# Designing a minibinder against a GGDEF domain

A methionine lay midway along the target strand at the heart of this site, with hydrophobic neighbours around it and aspartates toward the strand's end. The target was a GGDEF domain-containing protein from an unclassified Oleiphilus. The starting binder, 64 residues long, paired its own strand with that one and laid two helices against the nearby helical surface.

Target sequence: MPSSKKLAEQNLEHLAVHDHLTGLGNREYFEGQISKALQLSASDDAEYALMSLDLDQFKIINDTCGHVAGDDLLKQVSLVLLRQTKDKDTLARLGADEFGILTYNKDKRQAI

Starting binder: MEFVSEDPDDPPLFPDRLFRNRRELAEEIFEGLSPETRRRVEPFLRDNGSPQLALKFSVFFLRR

Predicted starting complex, target first:
């Protein structure tokens, strides 16, 4: 059974790999998932796509409309993107206005 | 095997043409904003003709 100290350490690890605003994985989490996908691609006949996605005018919106509006925007972007991901996909926030998407695709099209 | 990932006329396999429909994605984001945020950001999101909340992406395929 995990002790109190072990649970606190697990919480600290979660905070270290997740973005506080959106709850998505952060850059370190995303890079770890890329490494895992590369290992699985070598032994599994699966394909992965890596995508980076930026919000072009986020800094202007944040500076002009305030950080509360900017935060609301980032949360909505994350929710919309999350609805487009599947179980094996990874969605992460990599920076202030940058998101990463790692998708898992079968070689012969998506089964089902 | 190779995928054409940087051609805007050849949509990526994932996420189901999401990036081809950037305007629809931007509208979905806009409609999900709180009313207060929407009022504040609307001049930037609806300036034009031109989508001001542009989703820019780069796609790479991982193969061994």
């Amino acid at each position: 059974m995990p002790s109190s100290k072990k649970l606190a350490e697990q919480n600290l690890e979660h905070l270290a790999v997740h973005d506080h605003l959106t709850g998505l994985g952060n850059r370190e989490y995303f890079e770890g998932q890329i490494s895992k996908a590369l290992q699985l691609s070598a032994s599994d006949d699966a394909e992965y796509a890596l995508m980076s996605l930026d919000l072009d005018q986020f800094k202007i919106i944040n500076d002009t409309c305030g950080h509360v509006a900017g935060d609301d925007l980032l949360k909505q972007v994350s929710l919309v993107l999350l609805r487009q991901t599947k179980d094996k996909d990874t969605l992460a926030r990599l920076g202030a206005d940058e998101f990463g998407i790692l998708t898992y695709n079968k070689d012969k099209r998506q089964a089902i | 095997m190779e995928f054409v990932s940087e051609d805007p006329d050849d949509p990526p396999l994932f996420p189901d043409r999401l990036f081809r429909n950037r305007r629809e994605l931007a509208e979905e984001i806009f409609e999900g904003l709180s009313p207060e945020t929407r009022r504040r950001v609307e001049p930037f999101l609806r300036d034009n003709g031109s989508p001001q909340l542009a989703l820019k992406f780069s796609v790479f395929f991982l193969r061994r």

All structures and binding outcomes here are computational predictions from a model that scored the interfaces, not measurements. Each step made one or more replacements in the binder and was compared with the baseline, the best design up to that point.

## The strand and the second helix

Step 1 was p.Lys56Arg. Binder Lys56 had formed a backbone hydrogen bond with target Asp54 and a salt bridge with target Asp56. The variant ranked about level with the baseline and was not kept. Arginine retained the backbone bond but lost the salt bridge, suggesting that this ion pair contributed little.

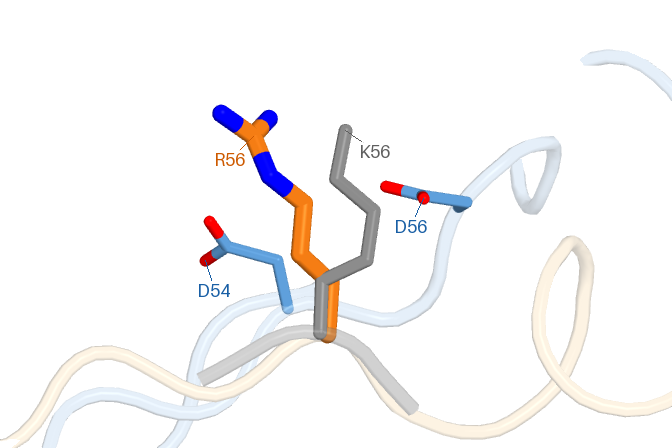
The site of p.Lys56Arg beside target Asp54 and Asp56, with the old side chain gray, the new one orange and target residues blue. Here and below, any dashes link polar atoms that lie close in one sampled model; only those that persist from model to model count as bonds in the text.

Step 2 introduced p.Phe44Tyr/p.Phe60Tyr. Binder Phe44, in the second helix, had rested against target Ile60, Ile61, Thr64 and Cys65, while binder Phe60 bonded through its backbone to target Leu50. The calculation had no real preference, so the baseline stayed. Tyr60 kept the backbone bond, and Tyr44 held only the threonine and cysteine. The added hydroxyl groups apparently offered no net benefit.

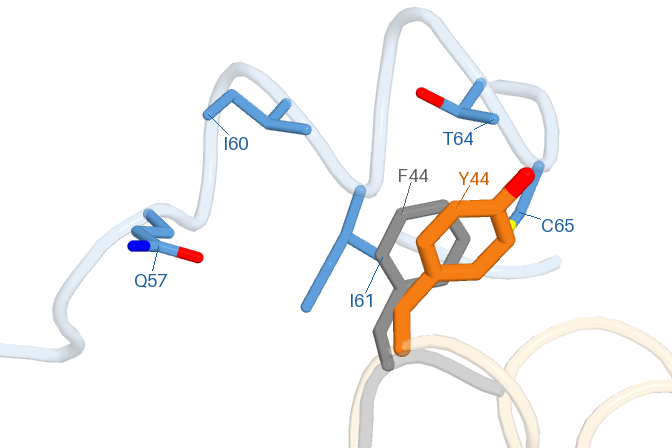
The replacement p.Phe44Tyr with target Gln57, Ile60, Ile61, Thr64 and Cys65.

In step 3, p.Val59Phe enlarged a strand residue that lay against target Met51. It came out even in the prediction and was dropped. The ring still met Met51, and binder Phe60 gained side-chain contact with target Leu50, but binder Leu25 left target Val80. These changes may have cancelled.

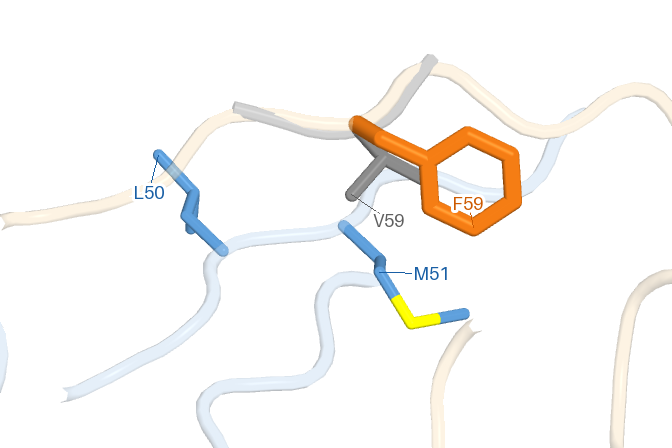
The replacement p.Val59Phe with target Leu50 and Met51.

Step 4, p.Lys56Asp, reversed the charge of the lysine that paired with target Asp56. The ranking hardly moved, and lysine stayed. The new aspartate sat near the like charges of target Asp54 and Asp56, yet its backbone bond survived. Here the main chain seemed to matter more than the charge.

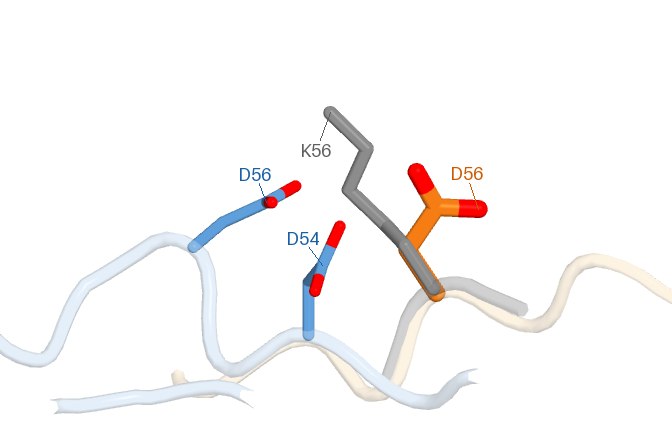
The replacement p.Lys56Asp with target Asp54 and Asp56.

Step 5 made p.Gln52Ala/p.Ala54Arg in the loop before the strand. Binder Gln52 had no lasting target contact, and binder Ala54 lay against target Asp56, bonded backbone to backbone. The pair was neither favored nor disfavored, and was set aside. Ala52 grazed target Gln57, while Arg54 reproduced the alanine's contacts without forming a salt bridge, which may explain the tie.

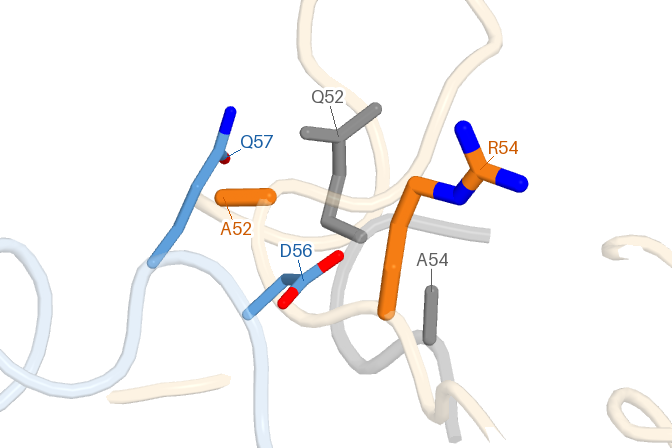
The replacements p.Ala54Arg and p.Gln52Ala with target Asp56 and Gln57.

## The first helix and the loop after it

Step 6 combined p.Phe14Gln/p.Asp16Asn/p.Leu55Glu/p.Phe57Ile. Binder Phe14 had nestled among target Gln84, Thr85, Ile101 and Thr103, and binder Asp16 had no steady partner. Binder Leu55 and Phe57 both touched target Leu53. The variant ranked lower and was discarded. It could not be placed reliably on the target. Putting polar groups at two hydrophobic contacts was a plausible cause, though no replacement was tested alone.

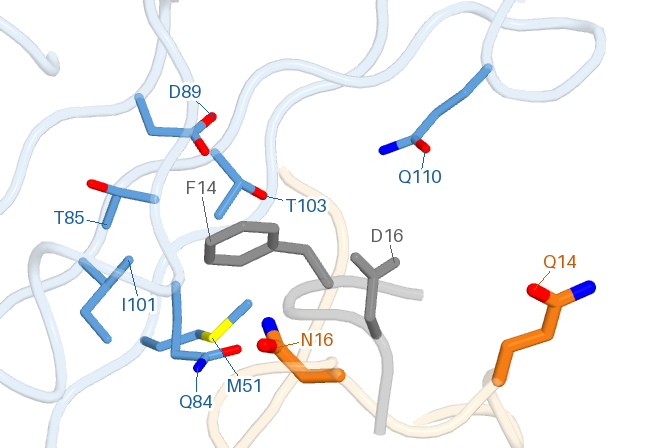
The replacements p.Phe14Gln and p.Asp16Asn, laid onto the earlier design's pose, with target Met51, Gln84, Thr85, Asp89, Ile101, Thr103 and Gln110.

Step 7 was p.Leu33Ala, in the loop between the helices, where leucine had pressed against target Asp72, Leu73 and Gln76. This design came out far ahead in the prediction and became the baseline. Alanine only brushed those residues, but binder Thr37 now reached target Leu73, binder Pro15 reached target Ala49, and binder Lys56 settled against target Asp54. Binder Phe44 lost target Cys65. The leucine had probably been too bulky, and trimming it may have let the surrounding structure seat better.

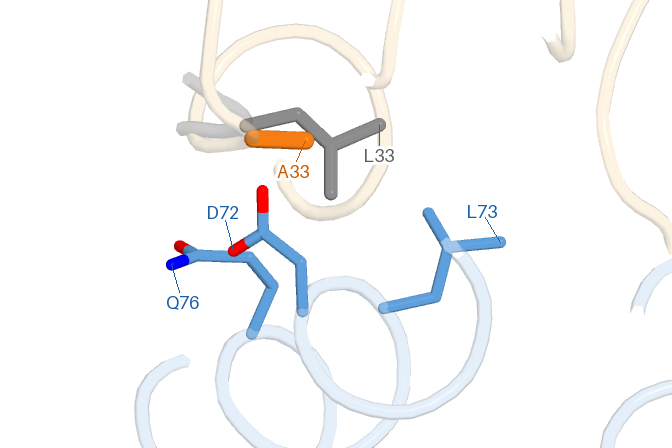
The replacement p.Leu33Ala with target Asp72, Leu73 and Gln76.

Step 8 brought p.Phe3Arg/p.Phe14Leu/p.Leu25Asp/p.Ala33Phe. Binder Phe3 had grazed target Arg109, and binder Phe14 now touched target Met51 as well as its earlier partners. Binder Leu25 covered target Val80 and Gln84, and binder Ala33 lay lightly on the helix bearing target Leu73. The calculation strongly disfavored the set, which was dropped. No dependable binding arrangement emerged. Bulk at position 33 or a charge against the valine could each have been responsible.

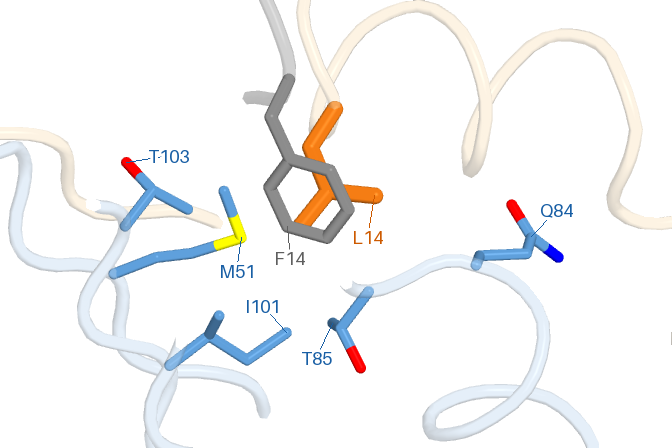
The replacement p.Phe14Leu with target Met51, Gln84, Thr85, Ile101 and Thr103.

Step 9 made p.Phe14Leu/p.Pro15Leu in the first helix. Binder Phe14 had spanned target Met51, Gln84, Thr85, Ile101 and Thr103, while binder Pro15 touched target Ala49 and Met51. The pair ranked higher, and both leucines entered the baseline. Leu14 kept only Thr103, and Leu15 lay against Met51 and Thr103. The shorter contact list did not explain the gain. Two flexible aliphatic chains may have fitted the strands better, or removing proline may have helped the helix.

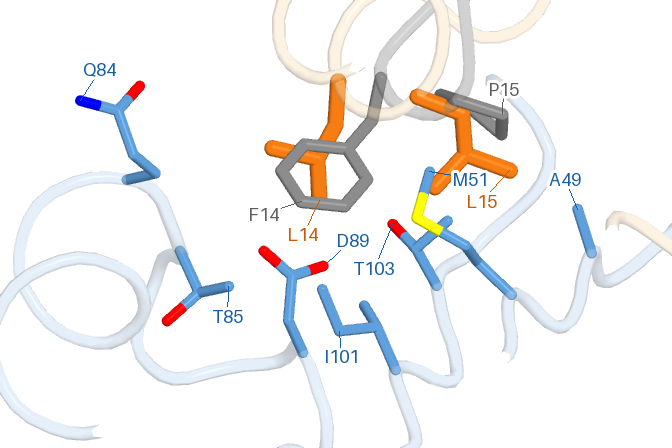
The replacements p.Phe14Leu and p.Pro15Leu with target Ala49, Met51, Gln84, Thr85, Asp89, Ile101 and Thr103.

## Side chains across the helices and strand

Step 10 applied p.Leu15Ala/p.Ala33Gln/p.Leu55Ile/p.Leu62Phe. Binder Leu15 had touched target Met51 and Thr103, and binder Ala33 skimmed target Asp72, Leu73 and Gln76. Binder Leu55 met target Leu53 and Leu55, while binder Leu62 lay against target Leu38 and Tyr48, with a backbone bond to the latter. The variant fell far behind in the prediction and was rejected. Its position on the target was uncertain. Enlarging residue 33 again and shortening residue 15 were reasonable suspects, but the strand replacements could also have contributed.

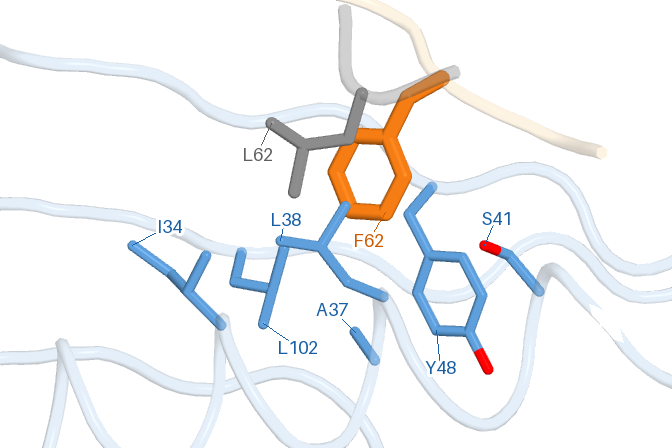
The replacement p.Leu62Phe with target Ile34, Ala37, Leu38, Ser41, Tyr48 and Leu102.

Step 11 was p.Leu14Glu/p.Leu15Lys/p.Ile29Val/p.Val41Thr. The two binder leucines had shared target Thr103, with Leu15 also on target Met51. Binder Ile29 touched target Gln76, Val77 and Val80, and binder Val41 touched target Cys65. This design ranked much lower and was not kept. The binder shifted, with Glu14 forming a salt bridge to target Lys86 and Lys15 another to target Asp89. Val29 and Thr41 kept their partners. The ion pairs probably failed to repay the cost of moving charges out of water onto a largely hydrophobic patch, although the other replacements may have hurt too.

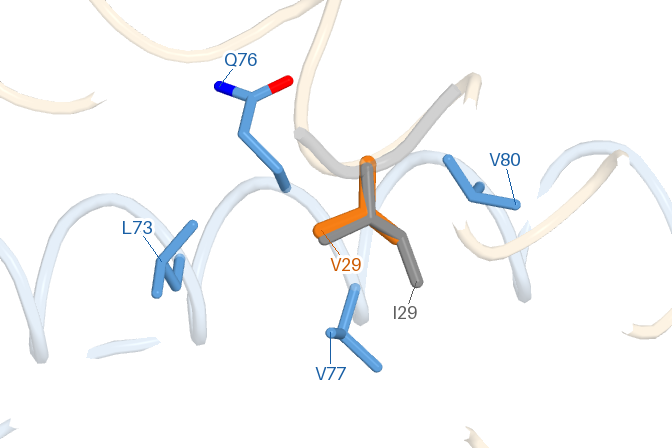
The replacement p.Ile29Val with target Leu73, Gln76, Val77 and Val80.

Step 12 introduced p.Asp10Arg/p.Leu55Phe/p.Phe60Tyr/p.Arg64Asn. Binder Asp10 had brushed target Asn105 and Lys106, and binder Leu55 met target Leu53 and Leu55. Binder Phe60 lay along target Leu50, and binder Arg64 touched target Ser41 and Ala42. The set was disfavored by the calculation, leaving the baseline intact. Both aromatic newcomers kept the old contacts, and Asn64 gained a hydrogen bond with Ser41. Arg10 lay against target Lys108, so like-charge repulsion was one possible cause.

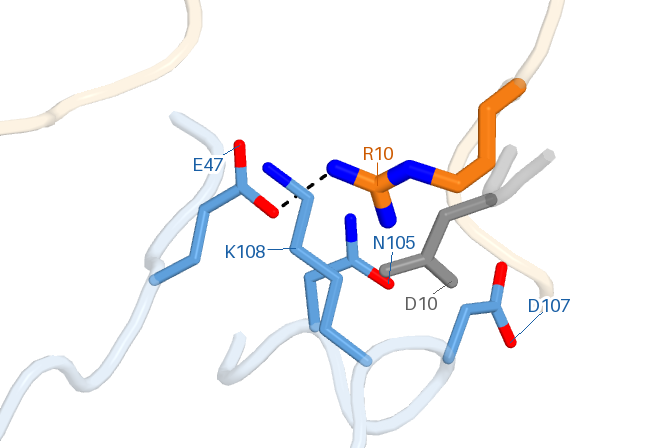
The replacement p.Asp10Arg, with the old binder laid onto the new pose, near target Glu47, Asn105, Asp107 and Lys108.

## Along the paired strands

Step 13 tried p.Lys56Arg on the current baseline, where the lysine bonded to the backbone of target Asp54 and touched target Asp56 without a salt bridge. The result was a tie in the prediction, and lysine remained. This time arginine formed salt bridges with both aspartates. Competition from water may have offset their value.

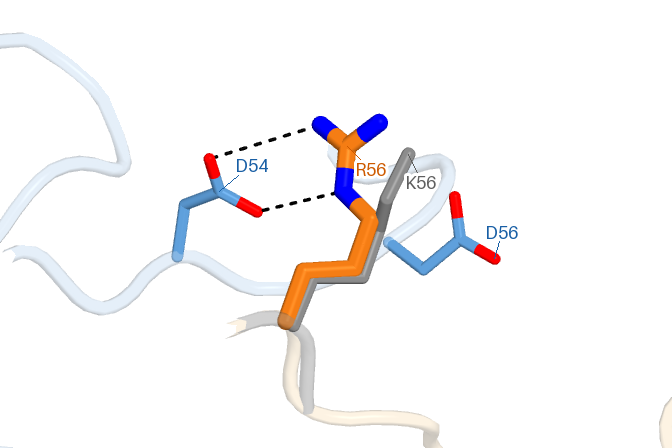
The replacement p.Lys56Arg with target Asp54 and Asp56.

Step 14 joined p.Ala54Arg/p.Lys56Arg/p.Phe57Met/p.Phe61Leu. Binder Ala54 and Lys56 had made backbone bonds with target Asp56 and Asp54, respectively. Binder Phe57 covered target Met51 and Leu53, and binder Phe61 touched target Ala49. The calculation favored this variant, and all four replacements were carried forward. Both backbone bonds persisted, and Arg56 again bridged the aspartates. Met57 kept the ring's partners, Leu61 made only glancing contacts, and binder Leu15 gained target Leu50. Since Arg56 alone had made no difference, the gain presumably needed some of the others, perhaps because slimmer side chains eased the fit.

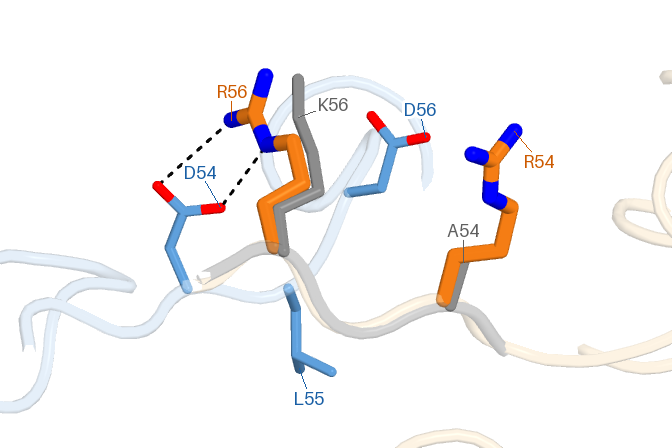
The replacements p.Lys56Arg and p.Ala54Arg with target Asp54, Leu55 and Asp56.

## The binder's ends and other outlying contacts

Step 15 made p.Glu2Arg/p.Glu6Val/p.Leu13Gly/p.Leu61Ile. Neither binder glutamate had a steady target partner. Binder Leu13 rested on target Asn105, and binder Leu61 skimmed target Tyr48, Ala49 and Asn105. The variant came out behind in the prediction and was dropped. Arg2, Val6 and Gly13 made no lasting contacts, while Ile61 sat more firmly against Ala49 and Asn105. Glycine may have cost both a contact and some stiffness just before the first helix, but its effect was not isolated.

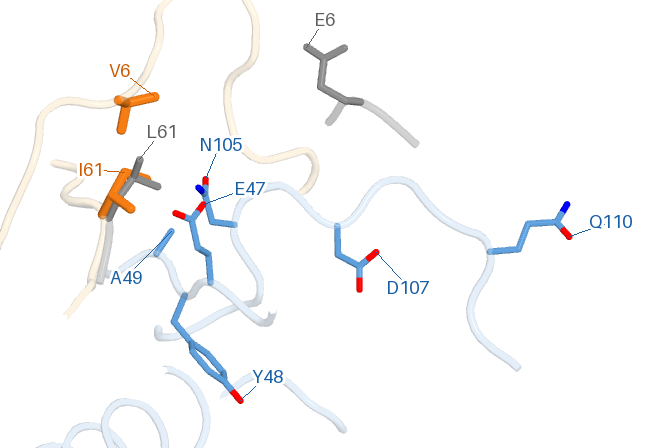
The replacements p.Leu61Ile and p.Glu6Val with target Glu47, Tyr48, Ala49, Asn105, Asp107 and Gln110.

Step 16 was p.Glu6Val/p.Arg64Asn. Binder Glu6 had no regular contact with the target, and binder Arg64 now only grazed target Ser41. The design ranked alongside the baseline, which was retained. Val6 found no partner, and Asn64 touched target Ala42. Both positions seemed too peripheral for these replacements to matter.

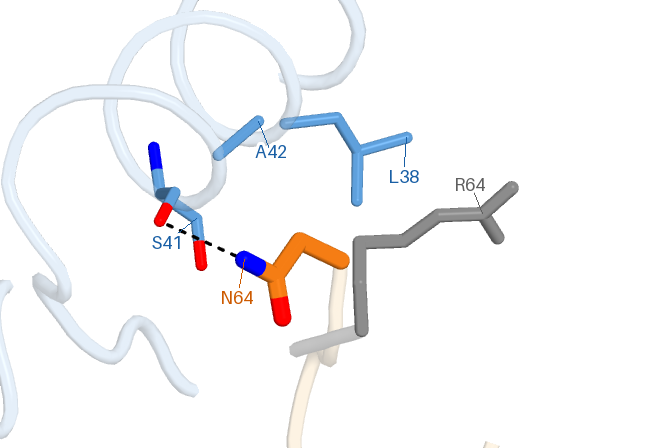
The replacement p.Arg64Asn with target Leu38, Ser41 and Ala42.

Step 17 combined p.Glu6Val/p.Phe19His/p.Thr37Tyr/p.Arg56Ala. Binder Glu6 had no partner, and binder Phe19 brushed target Met51. Binder Thr37 fitted against target Ala69, Asp72 and Leu73, hydrogen-bonding to the aspartate, while binder Arg56 engaged target Asp54 and Asp56. The set ranked far lower and was rejected. Val6 and His19 had no steady contacts, Tyr37 lost the hydrogen bond, and Ala56 lost the salt bridges and backbone bond. Binder Leu15 also left target Ala49, Leu50 and Thr103. Because position 56 had tolerated even aspartate, crowding by tyrosine or disturbed strand pairing seemed likelier causes than lost charge alone.

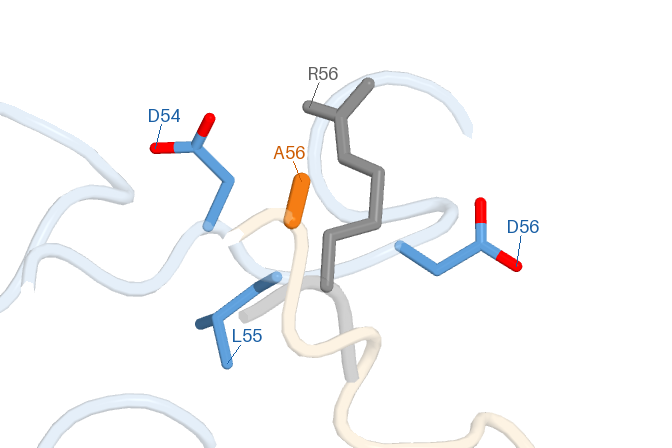
The replacement p.Arg56Ala with target Asp54, Leu55 and Asp56.

## What the target asked of a binder

The best design came from step 14 and carried p.Phe14Leu/p.Pro15Leu/p.Leu33Ala/p.Ala54Arg/p.Lys56Arg/p.Phe57Met/p.Phe61Leu. It ranked far higher than the starting binder, with a confidently modelled interface.

Final binder: MEFVSEDPDDPPLLLDRLFRNRRELAEEIFEGASPETRRRVEPFLRDNGSPQLRLRMSVFLLRR

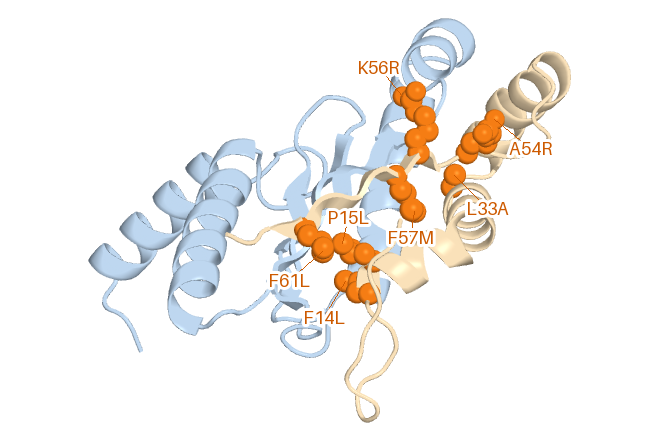
The whole final complex, with the target pale blue, the binder pale orange and side chains that differ from the start as orange spheres.

The predictions favored a strand paired through binder positions 54, 56, 58, 60 and 62 with target Asp56, Asp54, Ser52, Leu50 and Tyr48. Hydrophobic side chains at binder positions 55, 57 and 59 covered the patch around target Met51 and Leu53, joined by leucines at 14 and 15 in the first helix. Arginine suited position 56, although charge there was not decisive on its own.

On the target's helical face, the clearest predicted preference was for a small residue, alanine, at binder position 33. Nearby, binder Ser34 and Thr37 hydrogen-bonded to target Asp72, binder Leu25 and Ile29 covered target Val80, and binder Glu28 paired with target Arg83. Binder Phe44 lay over target Ile60 and Ile61. These contacts were present in the best model, but none was tested alone.

The calculation disfavored designs with bulk at binder positions 33 or 37, polar or charged groups at 14, 15 or 25, or glycine at 13. Apart from position 33, those warnings rested on grouped replacements. Overall, the predictions favored a close hydrophobic fit and intact backbone pairing over added salt bridges.